The target was an Lrp/AsnC family transcriptional regulator from unclassified Candidatus Bathyarchaeota.

Target sequence: MKVSVYILIQTKIGEAWNVAKKVIEMKGVKMAHAVTGIYDVIAYAELDTLEEIKNLITELHTLKGVEKTHTAVSF

Starting nanobody, numbered sequentially: QVQLQESGGGLVQAGGSLTLSCAVSGLTFSDYIMGWFRQAPGKEREFVAAITWSGKRTYYTDSVKGRFTISRDNAKNTVFLQMNSLKPEDTAVYYCAAADAGNFYADFSEEQFDYWGQGTQVTVSS

This is the structural model for those sequences.
């Protein structure tokens, strides 16, 4: 059973596109768009387990330019 | 001016191999996800394979998994499709396509690919 997650990412100024470009290569990620507004990148992922989602979030915070993330998990 | 030029198509017997190439100019190649699509006569164009901008992730439609390999050489602005164990149902016009790596949704719909080649014919005889 796939678990769906939406991730809203705030980045340092000028880093949104580079962050989106790196995020699209992460396991399970199906979408990564640089956007305008309160958040700078919106990502969508499908993964097999909640543990894999925790690993994805951990990896996101290792990326240069990522400042904050907000995650919504669909049950 | 962006150009995508496929080459390497031709006639091959079932069980044979071909390598398709796509030379890309007029864009920063490492900013693009590259894909291969194919269109058989009388059918809709379908997704075959895609490769992310760094080459780290690859994707294949089920019918080609284990037989086809997509690769890219960012120093030469070229994407490749190695086609092994070819079958008559692989007969199609093959197109390369490019999509912006920073605004991508991995359903591989044609709408996300901004640039397309003219296609190269692959014909697999039985």
């Amino acid at each position: 059973m796939k678990v769906s997650v939406y991730i809203l990412i705030q980045t340092k100024i000028g880093e949104a596109w580079n962050v989106a470009k790196k995020v699209i290569e992460m396991k399970g990620v199906k979408m990564a768009h640089a956007v305008t507004g309160i958040y700078d990148v919106i990502a969508y992922a499908e993964l097999d387990t909640l543990e894999e989602i925790k690993n994805l979030i951990t990896e996101l915070h290792t990326l240069k330019g990522v400042e904050k993330t907000h995650t919504a998990v669909s049950f | 001016q962006v150009q995508l030029q496929e080459s390497g198509g031709g006639l091959v017997q079932a069980g044979g191999s071909l390598t398709l190439s796509c030379a890309v100019s007029g864009l920063t190649f490492s900013d693009y996800i590259m894909g291969w699509f194919r269109q058989a006569p009388g059918k809709e164009r379908e997704f075959v394979a895609a490769i992310t901008w760094s080459g780290k992730r690859t994707y294949y439609t089920d019918s080609v998994k284990g037989r086809f390999t997509i690769s890219r050489d960012n120093a030469k602005n070229t994407v490749f499709l190695q086609m092994n164990s070819l079958k008559p149902e692989d007969t199609a016009v093959y197109y390369c396509a490019a999509a912006d790596a920073g605004n991508f949704y991995a359903d591989f719909s044609e709408e996300q690919f901004d640039y397309w080649g003219q296609g190269t014919q692959v014909t697999v005889s039985s």

All structures and binding outcomes were computed rather than measured.

## Design 1

Ser30Thr/Arg57Asn/Tyr105Glu produced tighter predicted binding than the starting nanobody. Thr30 kept the backbone hydrogen bond to target Lys21. Arg57 had bonded to the target backbone at Ile24, Met26 and Val29, whereas Asn57 did so at Glu25. Glu105 shifted packing from target Lys30 and Met31 to Met31 and His33, and binder Asn103 also engaged His33. That engagement may have helped, although no swap was isolated. All three were carried forward.

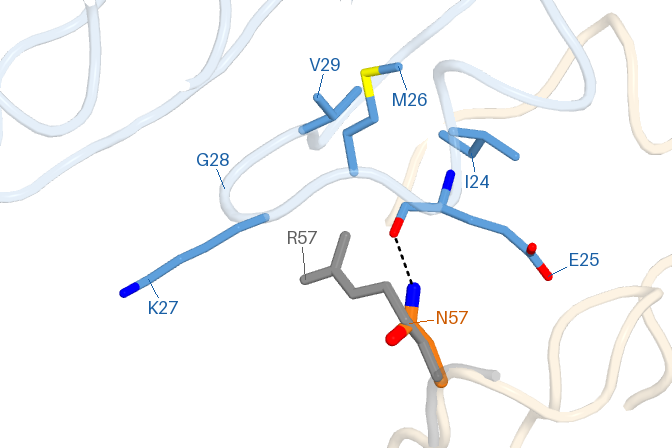
Arg57Asn is shown with the old side chain gray, the new one orange and target residues Ile24 to Val29 blue. The close-ups each come from a single predicted structure, whose polar contacts are dashed; the text follows the consensus of the predictions, so the two can differ.

## Design 2

The Asn103Phe variant was expected to bind more tightly than the best design so far. The ring gave up a hydrogen bond to target His33 but packed against both His33 and Ala34, suggesting that covering this patch mattered more. Binder Trp53 and Phe104 also gained contacts, and the swap was kept.

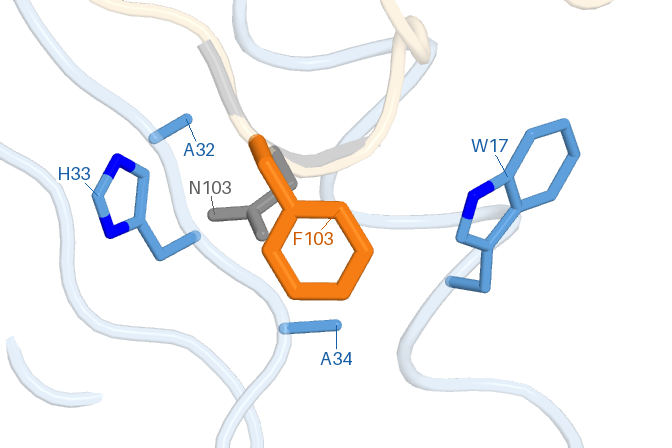
Asn103Phe is shown with target Trp17, His33 and Ala34.

## Design 3

Ala101Gly was evaluated, and this binder was predicted to bind far more weakly. Ala101, in CDR3, had rested against target Lys21, and the variant could not be placed reliably. Removing the methyl group may have cost packing and made the loop too flexible.

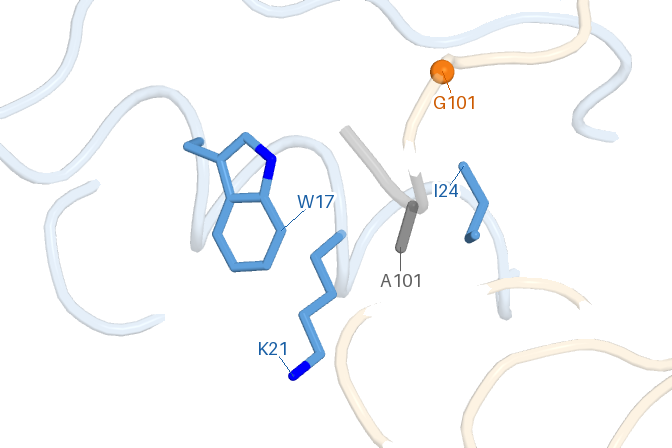
Ala101Gly is overlaid on the earlier pose beside target Trp17, Lys21 and Ile24.

## Design 4

Trp53Glu greatly diminished modelled binding. The CDR2 tryptophan had lain across target Lys21, Ile24 and Glu25, hydrogen bonding to Glu25 and the Lys21 backbone. No credible complex emerged with glutamate, which probably both removed a broad packing surface and repelled Glu25.

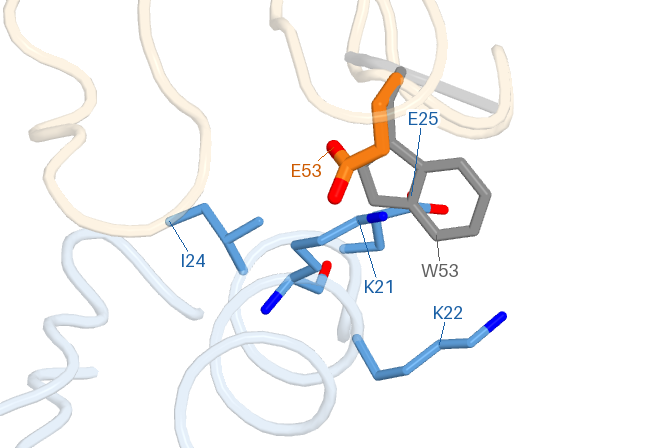
Trp53Glu is shown with target Lys21, Ile24 and Glu25.

## Design 5

The computed outcome of Asp100Tyr was a large loss of binding. Tyrosine still touched target Trp17 but lacked the aspartate's hydrogen bond to it, and binder Asp31, Trp53 and Lys56 also lost contacts. A compact acceptor appeared to suit the target's indole better than a bulky ring.

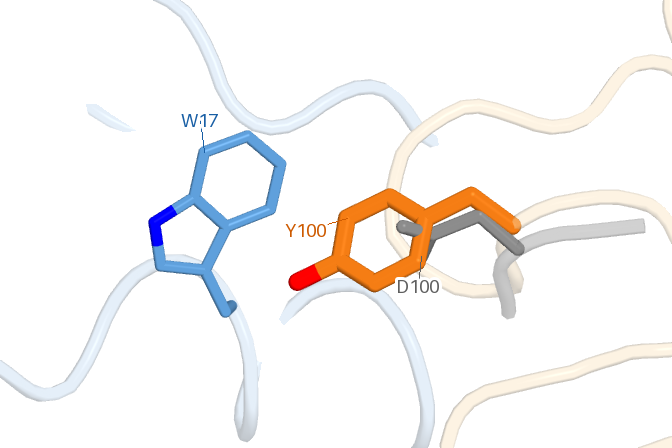
Asp100Tyr is shown with target Trp17.

## Design 6

There was reason to expect that Asn57Arg/Phe103Ala/Glu105Tyr made binding much weaker. Arg57 recovered its bonds to the target backbone but brought a positive charge near target Lys30. Ala103 lost the packing against target Ala34, and Tyr105 lost the glutamate's contacts with target His33. Repulsion and reduced coverage were both plausible causes, but could not be separated.

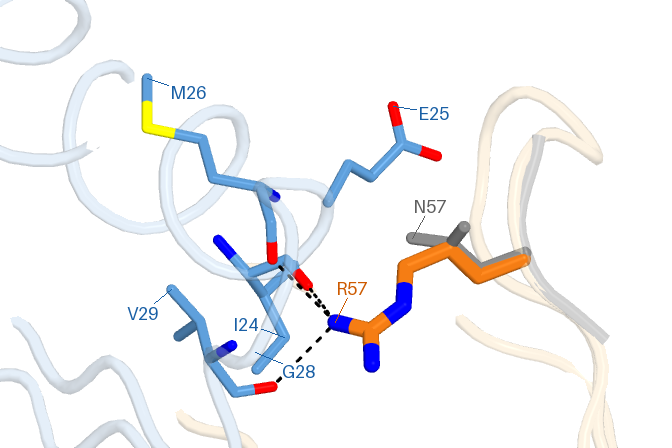
Asn57Arg is shown with target Ile24, Glu25, Met26 and Val29.

## Design 7

Thr52Asn/Gly102Phe/Phe104Tyr produced far looser predicted binding than the best design so far. Thr52 had hydrogen bonded to target Glu25, while Gly102 and Phe104 had paired with the backbone of a target strand at Ala34 and Ala32. The variant had no dependable binding mode. Added bulk may have disrupted that pairing, although any of the swaps could have contributed.

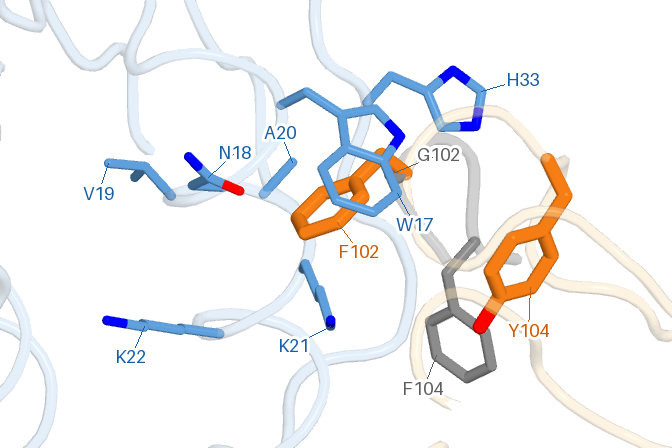
Phe104Tyr and Gly102Phe are overlaid on the earlier pose beside target Trp17 to Lys22 and His33.

## Design 8

The Ser54Val variant was expected to bind much less tightly. Ser54 had hydrogen bonded to target Glu25 through both backbone and side chain, and the variant's position was uncertain. Valine lacks a hydroxyl and was probably a poor neighbor for the carboxylate.

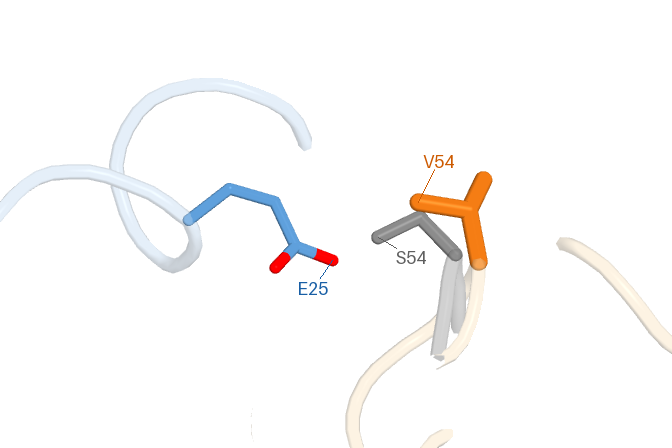
Ser54Val is overlaid on the earlier pose beside target Glu25.

## Design 9

Asp31Thr/Tyr59Ser/Ala106Leu gave a binder predicted to bind far more weakly. Asp31 had formed a salt bridge with target Lys21, Tyr59 had grazed target Ile24, and Ala106 had paired with the backbone of target Lys30. Losing the salt bridge was one possible cause, but without a reliable complex no single swap could be blamed.

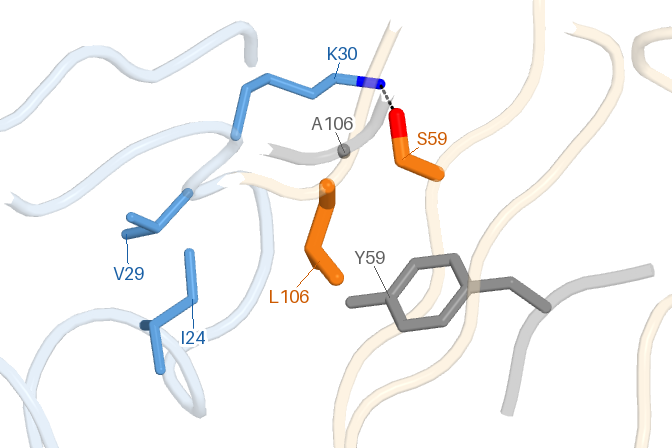
Ala106Leu and Tyr59Ser are shown with target Ile24, Val29 and Lys30.

## Design 10

Asp31Val/Thr52Glu/Trp53Val sharply diminished modelled binding. The replaced residues had contacted the target helix from Trp17 to Glu25, and no convincing arrangement was found without them. The swaps removed a salt bridge, put an acid near target Glu25 and shrank a large packing group, any of which might have been harmful.

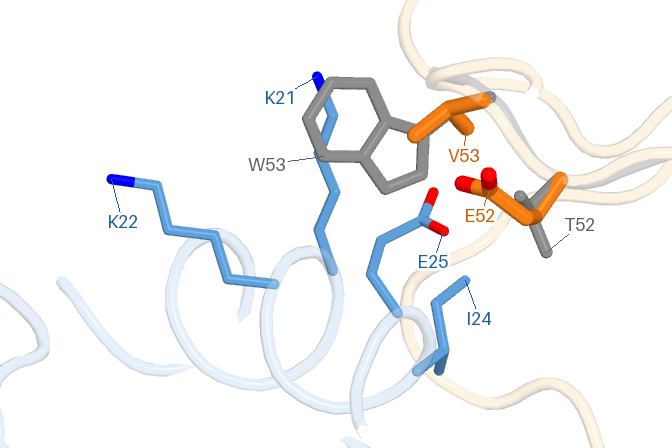
Trp53Val and Thr52Glu are overlaid on the earlier pose beside target Lys21, Ile24 and Glu25.

## Design 11

The predicted outcome of Thr30Asp/Asp31Val/Tyr59Trp was a large loss of binding. In CDR1, Thr30 and Asp31 had both engaged target Lys21, and the new contacts could not be established. Suspicion again fell on losing Asp31, although the charge at position 30 or bulk at 59 could also have mattered.

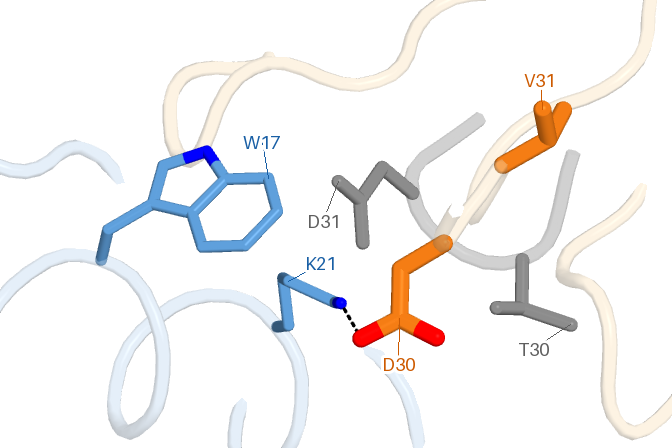
Asp31Val and Thr30Asp are shown with target Trp17 and Lys21.

## Design 12

Phe103Thr was expected to make binding much weaker. Threonine formed a backbone hydrogen bond to target His33 but lost the ring's packing against His33 and Ala34. Binder Ile33, Trp53 and Ala101 also lost contacts with the target helix. As with asparagine, a small polar residue seemed to cover this patch poorly.

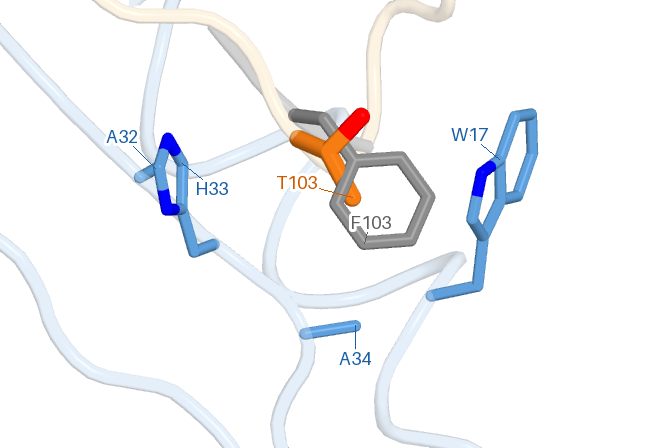
Phe103Thr is shown with target Trp17, His33 and Ala34.

## Design 13

Phe104Leu produced far looser computed binding than the best design so far. Phe104 had nestled against target Ile24 and Lys30 while pairing with the Ala32 backbone. The leucine variant could not be positioned with confidence, suggesting that the site needed the ring's size or shape as well as its hydrophobicity.

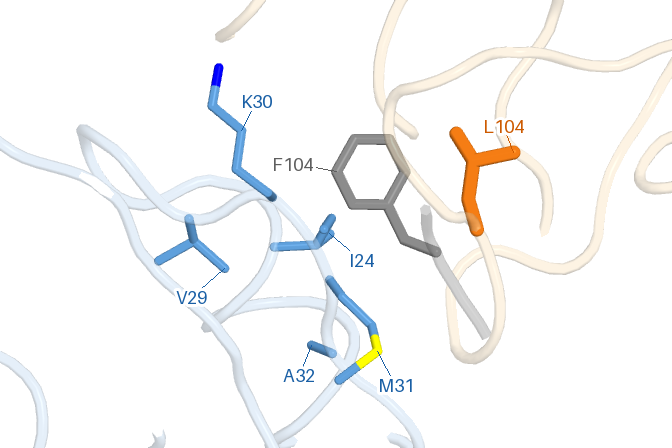
Phe104Leu is shown with target Ile24, Lys30 and Ala32.

## Design 14

The Trp53Tyr variant was predicted to bind much less tightly. Tyrosine still lay against target Lys21, Ile24 and Glu25, but the hydrogen bonds to Glu25 and the Lys21 backbone disappeared. The indole's larger surface and hydrogen bonding geometry may both have mattered.

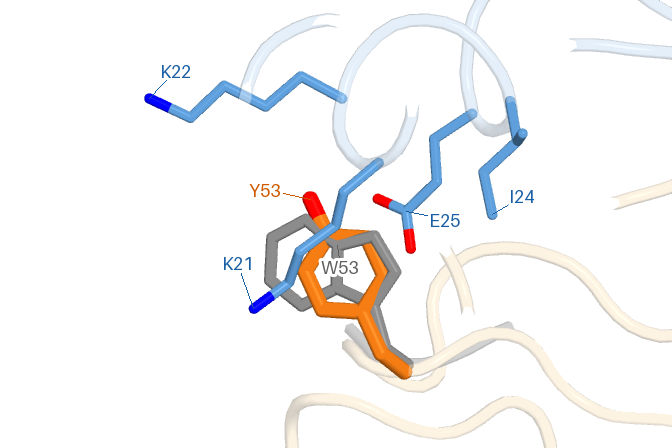
Trp53Tyr is shown with target Lys21, Ile24 and Glu25.

## Design 15

Lys56Ala was evaluated, and this binder was expected to bind more weakly. Alanine still touched target Glu25 but lost the hydrogen bond to its backbone. Binder Thr52 and Ser54 also lost contacts with Glu25, while gains at Trp53 and Phe103 may have partly compensated.

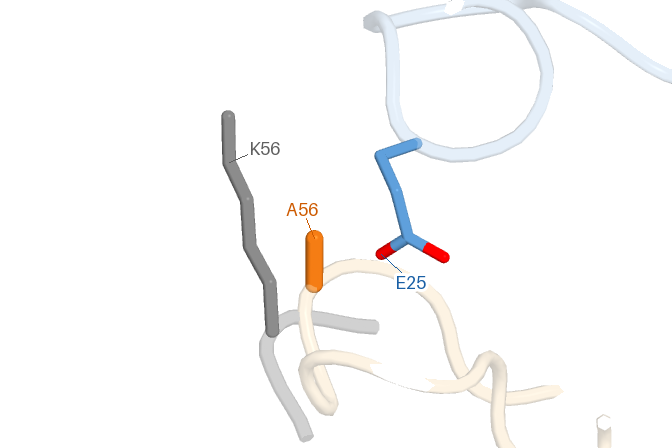
Lys56Ala is shown with target Glu25.

## Design 16

Ala106Leu enhanced modelled binding. Leucine preserved the backbone pairing and packing with target Lys30 and also reached target Ile24. This hydrophobic contact apparently outweighed contacts lost by binder Ile33 and Trp53, including their own with Ile24. The swap was kept, and its result suggested that the loss in Design 9 involved the other swaps there.

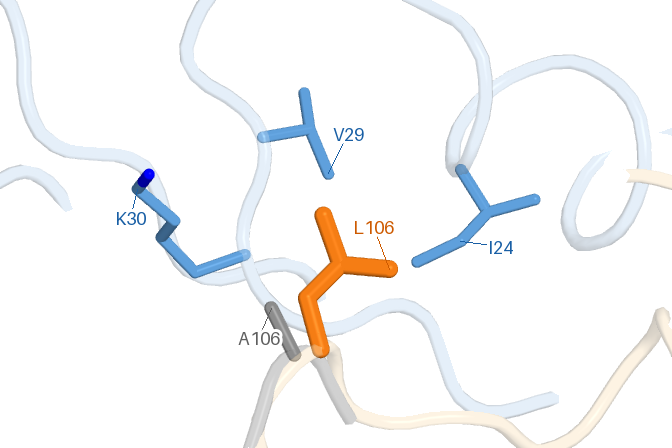
Ala106Leu is shown with target Ile24, Val29 and Lys30.

## Design 17

The computed outcome of Gly102Phe was a large loss of binding. Gly102 had paired with the backbone of target Ala34, and the variant yielded no trustworthy complex. There was probably no room for a ring beside the target helix, which could also explain Design 7.

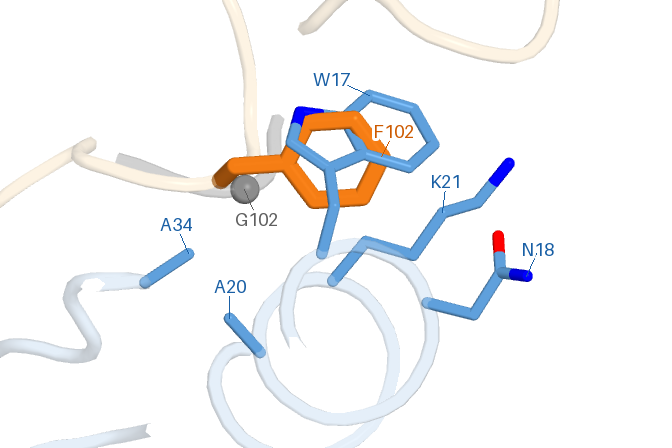
Gly102Phe is overlaid on the earlier pose beside target Trp17, Ala20, Lys21 and Ala34.

## Final design and target preferences

Design 16 was the best overall, carrying Ser30Thr/Arg57Asn/Asn103Phe/Tyr105Glu/Ala106Leu. It was predicted to bind far better than the starting nanobody, with a confidently modelled interface.

Final sequence: QVQLQESGGGLVQAGGSLTLSCAVSGLTFTDYIMGWFRQAPGKEREFVAAITWSGKNTYYTDSVKGRFTISRDNAKNTVFLQMNSLKPEDTAVYYCAAADAGFFELDFSEEQFDYWGQGTQVTVSS

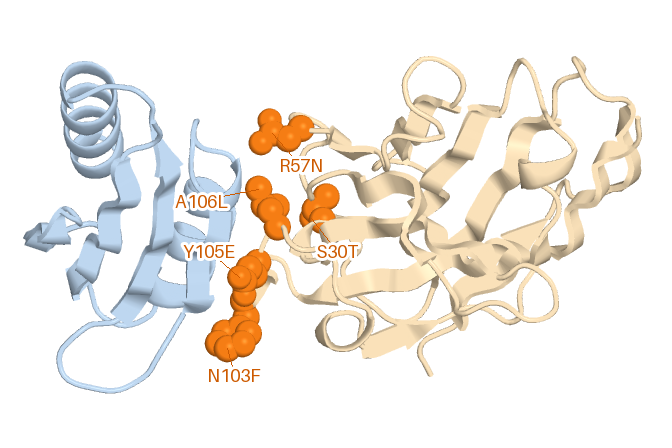
The final complex is shown with the target pale blue, the binder pale orange and the changed side chains as orange spheres.

The predictions favored a binder that engaged both the target helix from Trp17 to Glu25 and the strand from Lys30 to Ala34. Along the strand, binder positions 102, 104 and 106 supplied backbone hydrogen bonds. The preferred residues were glycine at 102, phenylalanine at 103 against target His33, and phenylalanine at 104 and leucine at 106 against target Ile24.

Along the helix, the predictions favored tryptophan at binder position 53, alanine at 101, aspartate at 100 for target Trp17, and the hydrogen bond donors Ser54 and Lys56 around target Glu25. Support for binder Thr30, Asp31, Thr52, Asn57 and Glu105 was less direct, because these positions changed only alongside others.

The models disfavored bulky rings at binder positions 100 and 102, smaller replacements for the aromatics at 53, 103 and 104, and acidic or nonpolar replacements for the donors facing target Glu25.